# Reading an Interface Through Its Mutants: A Helical Minibinder Case

The target is an isomerase/hydrolase from Gammaproteobacteria.

Target sequence: MTHKIVCVGRNYADHASELGNAIPSSPVLFMKPWDNLADLTKPIQIPTHLGGVHHELEIIVEIGQPLKAPSKEQARQAIRRIGLGLDLTLRDIQNELKNKRLPWERAKCFIGSCPIAWATIDTTLIDLNHLSLRFFKNRTQQQSGNSAQMLFSIVDLIRDISRQFTLQMGDIIMTGTPAGVSTLSQGDQLRCELCYHPTTNTTTHTTRHTATSQTLLTIDTTVVSLT

Starting binder sequence, the first reference: MSLKELAKEVKKIVEILFKDSEEAKEYFKNLIKELEKNGKEELLKKMYEKFQELYENSIEFDEKIKLSYAIAILYRGLREYYEEKQ

The structures and binding effects described here are all computed estimates, and only experiments could confirm them.

## E22P and Y69L

Placing E22P and Y69L together in the reference was predicted to shift binding unfavorably, so the starting design stayed as the reference. E22, in the binder's helix 2, had no steady contact with the target. Y69, in helix 4, packed against the target's N146, A148 and Q149. The mutant's modelled complex did not settle into a dependable arrangement, so its new contacts could not be read. Leucine is greasy but lacks tyrosine's aromatic ring and hydroxyl, which may have mattered at position 69. With proline introduced at the same time, however, the loss could not be assigned to either change.

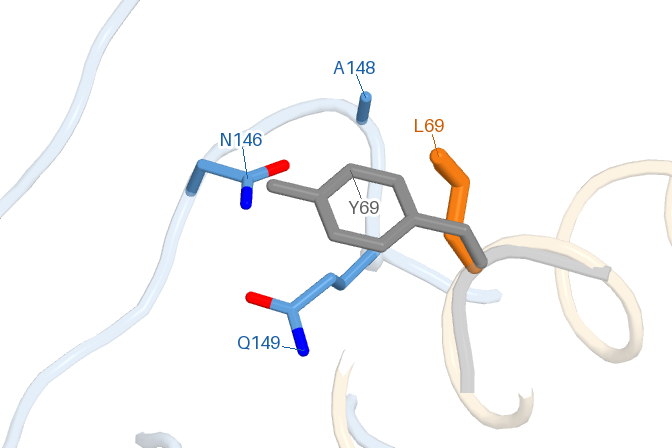
Close-up of Y69L, with the old side chain in gray, the new one in orange and target residues N146, A148 and Q149 in blue. These views use one predicted model apiece and draw its polar contacts as dashes; the text follows the consensus of the predictions, so the two can differ.

## D20Q

Swapping in D20Q was expected to leave the mutant a weaker binder of the target, and the reference was kept. D20 sat in the loop between helices 1 and 2, where it made only marginal contact with the target's T199. The model gave no trustworthy placement for Q20. Glutamine is longer than aspartate and carries no charge, so either difference could have been at fault. The slight contact with T199 did not explain the result by itself.

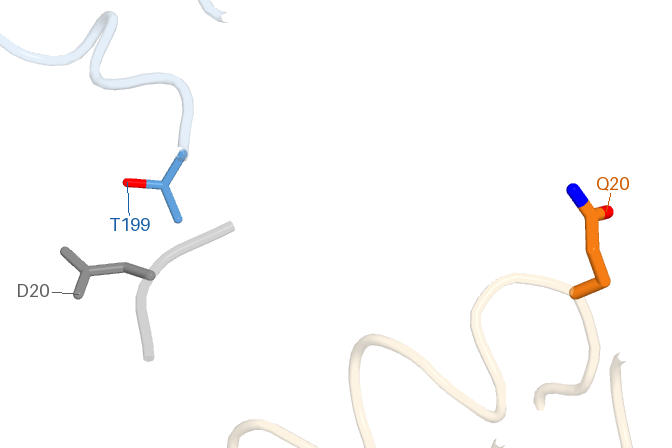
Close-up of D20Q laid onto the earlier design's pose, with target residue T199.

## K25R and I65V

There was reason to expect, from the prediction, that K25R and I65V together made binding neither clearly stronger nor clearly weaker. The reference did not change. K25, in helix 2, lay at the edge of the target's N129. Its replacement, R25, came close to the target's K72, which has the same positive charge. In helix 4, I65 made a slight contact with Q149, and V65 kept it. Both changes were conservative, one preserving charge and the other preserving a nonpolar side chain, which probably accounts for the small effect.

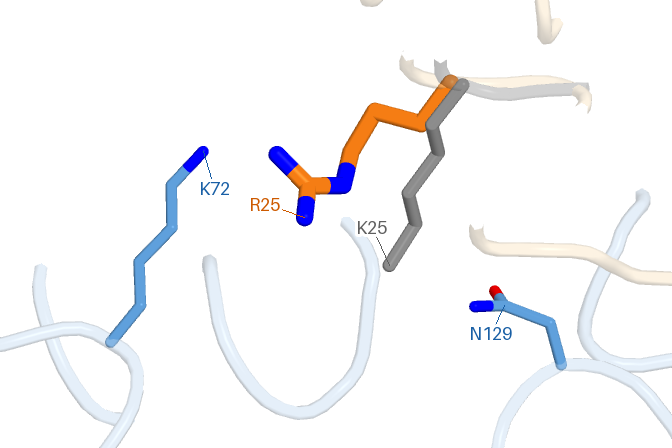
Close-up of K25R, with target residues K72 and N129.

## Y69F and Y75F

The mutant with Y69F and Y75F was annotated, by prediction, as affinity-lowering, and it was set aside. Both residues are in helix 4. Y69 packed on the target's N146, A148 and Q149. Y75 packed on I23, L151 and F152, and its side chain also hydrogen-bonded to the backbone of P24. Each change removed a hydroxyl and kept the aromatic ring. No reliable pose emerged for the mutant, so the fate of these contacts was unknown. The pair also left open which tyrosine, if either, had needed its hydroxyl.

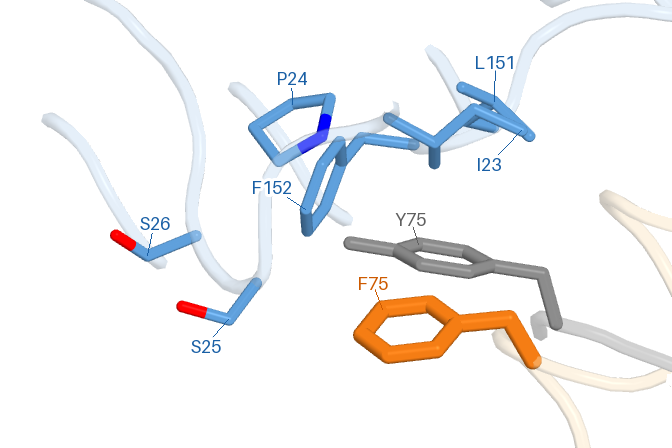
Close-up of Y75F laid onto the earlier design's pose, with target residues I23, P24, S25, S26, L151 and F152.

## S68R

Entry S68R, predicted effect: unfavorable for binding. The reference stood. S68, in helix 4, had hydrogen-bonded to the target's Q149. Arginine is much larger and positively charged, and the modelled mutant had no well-defined seat on the target. A likely reason is that a small polar side chain fitted beside Q149 where a long charged one did not.

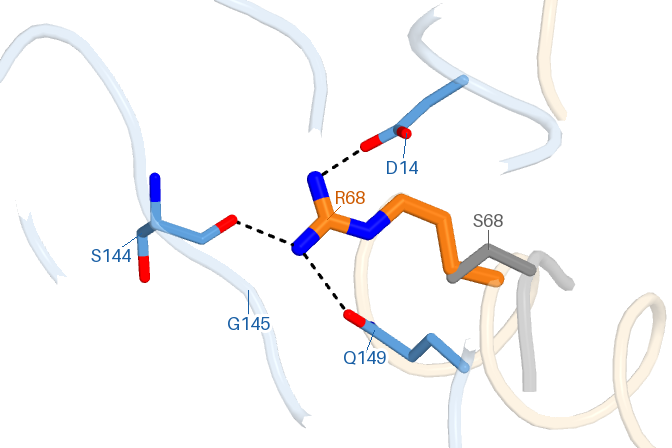
Close-up of S68R, with target residues D14, S144, G145 and Q149.

## K11F and Y75F

K11F and Y75F, placed together in the reference, were predicted to shift binding favorably, and by a large margin. This mutant became the new reference, so F11 and F75 were carried forward. F75 still packed on the target's I23, L151 and F152, but the hydrogen bond to the backbone of P24 was gone. Elsewhere, S21 of the binder gained a hydrogen bond to H130, while the backbone hydrogen bond from K19 to T199 was lost.

The inference for position 75 is that a purely nonpolar aromatic ring suited this largely greasy part of the target. Position 11, in helix 1, made no steady contact before or after, so the contacts did not show what K11F contributed. Its share of the gain could not be separated from that of Y75F.

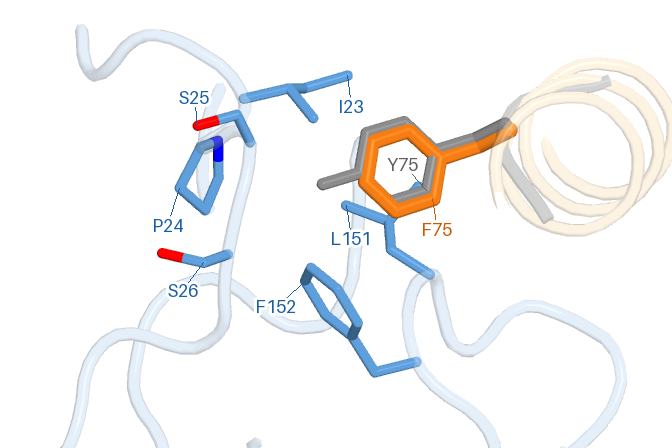
Close-up of Y75F, with target residues I23, P24, S25, S26, L151 and F152.

## K25I and Y55F

Swapping in K25I and Y55F was predicted to leave the mutant a weaker binder than the new reference, which was therefore retained. In that reference, K25 lay near the like-charged K72 of the target. I25 removed the charge but made no steady contact of its own. In helix 3, Y55 had packed on D14 and S17, and F55 packed on both and on A13 as well. The backbone hydrogen bond from K19 to T199 returned, while the one between S21 and H130 disappeared.

The local packing looked no poorer, so the contacts did not fully explain the decline. Nor did they show which change caused it.

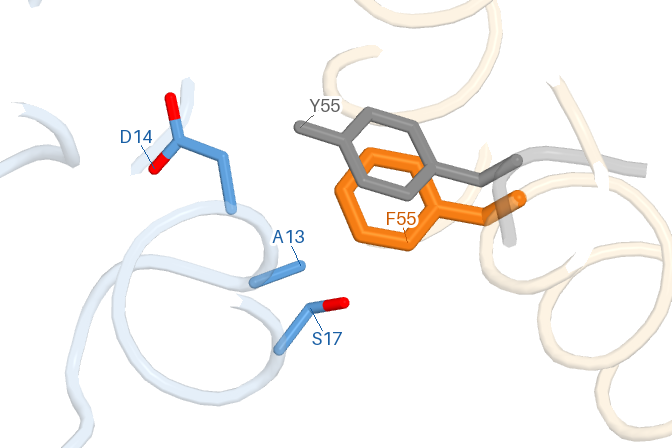
Close-up of Y55F, with target residues A13, D14 and S17.

## E22P and K25I

There was reason to expect that E22P and K25I made binding much weaker, according to the prediction. The reference was unchanged. Both positions are in helix 2. E22 had no steady partner on the target, and K25 had only the nearby like charge of K72. The prediction offered no dependable pose for the mutant. Proline's rigid ring restricts the backbone, so it may have disturbed this helix, but K25I came with it and the two effects could not be told apart.

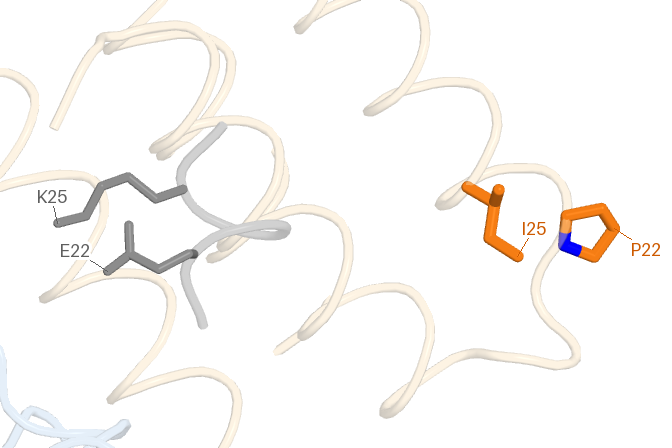
Close-up of K25I and E22P laid onto the earlier design's pose, with no target residue close enough to be drawn.

## Y69N

The Y69N mutant was annotated as strongly affinity-lowering, again by prediction, and was not carried forward. This time position 69 was changed alone. Y69 had packed on the target's N146, A148 and Q149, whereas N69 came with no trustworthy docked arrangement. Asparagine is small and polar and has no aromatic ring. The likely inference is that it could not replace the broad contact surface of tyrosine.

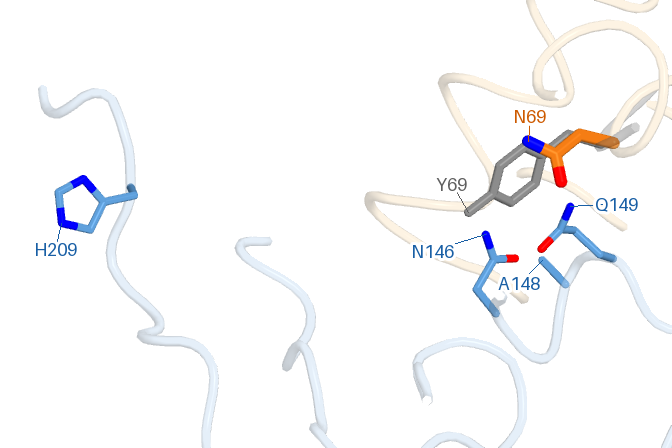
Close-up of Y69N, with target residues N146, A148, Q149 and H209.

## E23D and E26D

Entry E23D with E26D, predicted effect: about neutral for binding. The reference was kept. Both residues are in helix 2, and neither made steady contact with the target before or after the changes. Aspartate is shorter than glutamate but has the same negative charge. With no partner to lose and no change in charge, a small effect was unsurprising.

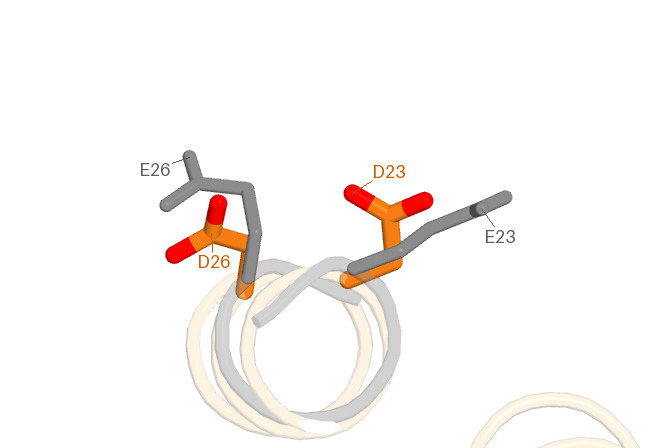
Close-up of E23D and E26D, with no target residue close enough to be drawn.

## D20E

D20E, placed in the reference, was predicted to shift binding unfavorably and by a large margin, so D20 remained. The negative charge was preserved, yet the slight contact with the target's T199 was lost. So were the backbone hydrogen bond from L17 to H130 and the hydrogen bonds from S21 to D127 and H130. Glutamate is longer than aspartate, as is the glutamine tried earlier. Extra length in this loop may therefore have upset the neighboring contacts.

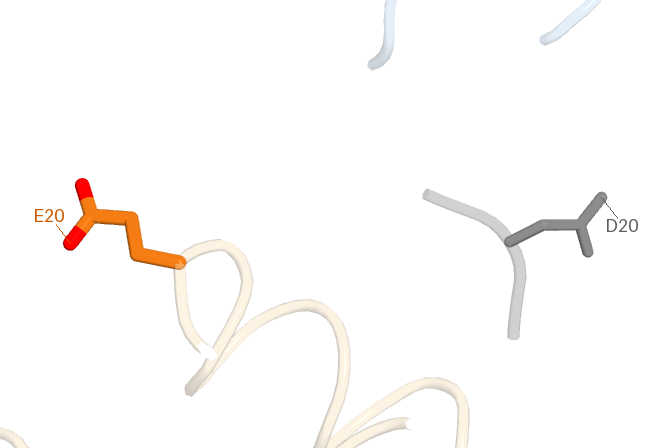
Close-up of D20E, with the old binder laid onto the new pose and no target residue close enough to be drawn.

## E26D

Swapping in E26D alone was predicted to leave the mutant about as good a binder as the reference, which was not replaced. Neither E26 nor D26 had a steady contact with the target. This agreed with the earlier paired mutant: shortening the side chain while keeping its charge mattered little here.

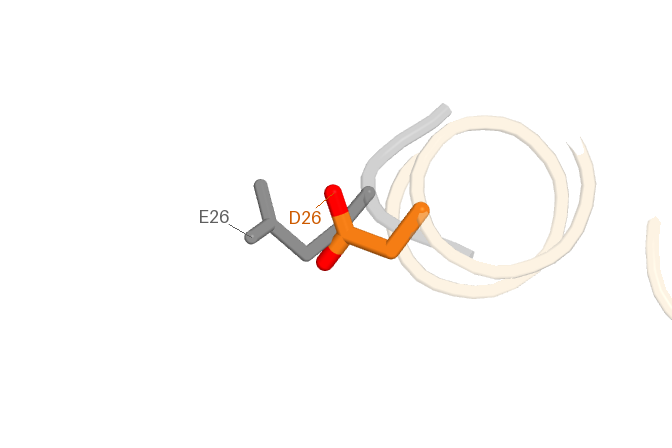
Close-up of E26D, with no target residue close enough to be drawn.

## Q52V

There was reason to expect, from the prediction, that Q52V made binding much stronger. The mutant became the new reference, and V52 joined F11 and F75. Q52, in helix 3, had packed on the target's I23, while V52 packed on A16 and S17. Around it, the side chain of K45 gained a hydrogen bond to the backbone of N21, Y48 packed on I23, and Y55 reached A13. The hydrogen bond from R79 to the backbone of L151 was lost. A compact nonpolar side chain probably suited this spot better than a longer polar one.

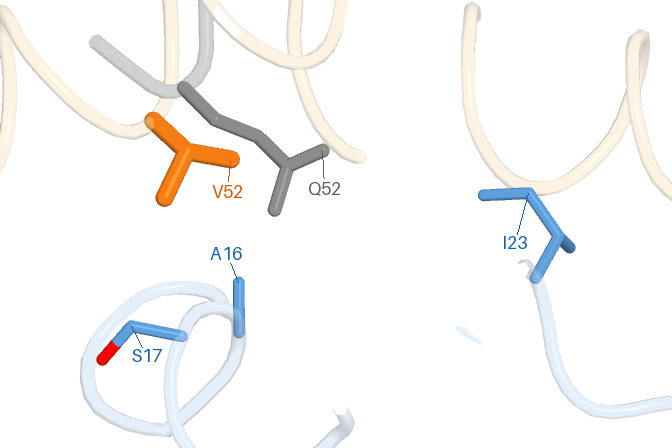
Close-up of Q52V, with target residues A16, S17 and I23.

## E22P

The E22P mutant was annotated, by prediction, as strongly affinity-lowering, and E22 was retained. Here the proline was tested alone. Position 22 made no steady contact either way, but the damage appeared nearby: L17 lost its backbone hydrogen bond to H130 and its packing there, and S21 lost its hydrogen bond to D127. The inference is that proline's constraint on the backbone disturbed neighbors that did touch the target.

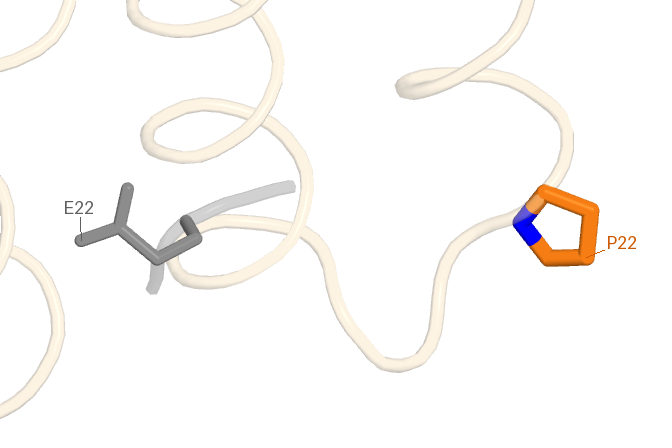
Close-up of E22P, with the old binder laid onto the new pose and no target residue close enough to be drawn.

## K25I and E26D

Entry K25I with E26D, predicted effect: strongly unfavorable for binding. The reference held. Neither position had a steady target contact before or after. S21 gained a hydrogen bond to N129 but lost the one to H130, L17 no longer packed on H130, and K45 lost its bond to the backbone of N21. E26D had been nearly neutral alone in the previous reference, which pointed suspicion at K25I without proving it. The contacts at position 25 itself gave no reason.

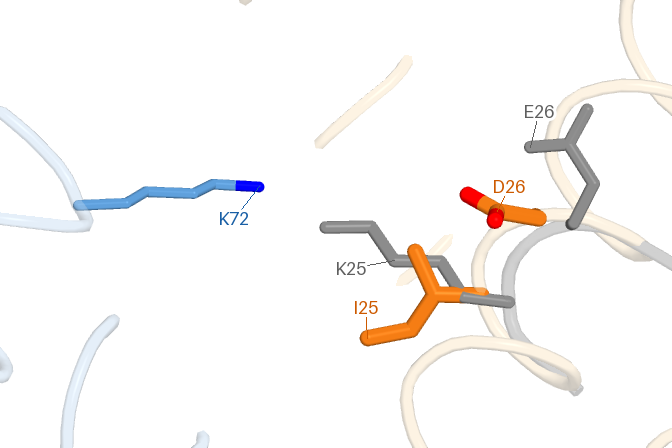
Close-up of K25I and E26D, with target residue K72.

## F75H and R76P

F75H and R76P, placed together in the reference, were predicted to shift binding unfavorably by a large margin, and neither was kept. F75 had packed on the target's L19, I23, P24, L151 and F152. Beside it in helix 4, R76 had hydrogen-bonded to N129 and to the backbone of S147 and M150, and had packed on S153. The mutant's pose could not be trusted. Histidine is more polar than phenylalanine, and proline lacks arginine's charged side chain, so both changes could plausibly have hurt. Their shares remained unknown.

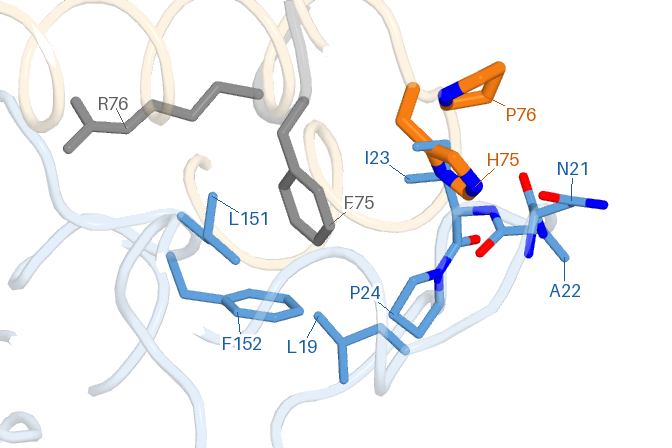
Close-up of F75H and R76P laid onto the earlier design's pose, with target residues L19, N21, A22, I23, P24, L151 and F152.

## The Best Design

The last reference was the best design overall. It carried K11F, Y75F and Q52V, and was predicted to bind far better than the starting design.

Final binder sequence: MSLKELAKEVFKIVEILFKDSEEAKEYFKNLIKELEKNGKEELLKKMYEKFVELYENSIEFDEKIKLSYAIAILFRGLREYYEEKQ

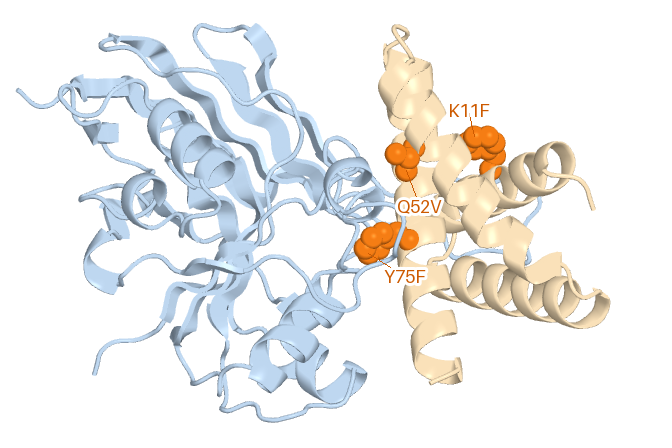
The whole final complex, with the target in pale blue, the binder in pale orange and the side chains that differ from the start as orange spheres.

## What This Target Wants from a Binder

The predictions favored a nonpolar aromatic at position 75, facing the target's L19, I23, P24, L151 and F152. Phenylalanine served there without tyrosine's hydroxyl, although its gain arrived together with K11F. At position 52, they favored a small nonpolar side chain against A16 and S17. Position 69 favored tyrosine beside N146, A148 and Q149. Asparagine failed there alone, while leucine and phenylalanine were tried only alongside other changes. Position 68 favored a small polar residue near Q149 over a bulky charged one.

Charged and polar partners completed the modelled interface: R76 with N129, R79 with D156, E80 with K72, and S21 with D127 and H130. Of these binder residues, only R76 was changed, and never alone, so the importance of the others was inferred from contacts.

The connection between helices 1 and 2 called for restraint. The predictions favored keeping the short, acidic D20 and avoiding proline at position 22, even though neither residue had a strong contact of its own. Isoleucine at position 25 was also best avoided, with the caution that it always came with another change. By contrast, E26 tolerated a shorter acidic side chain. The broader lesson was to match greasy surface with greasy side chains, and to protect the residues that hold the contacting ones in place.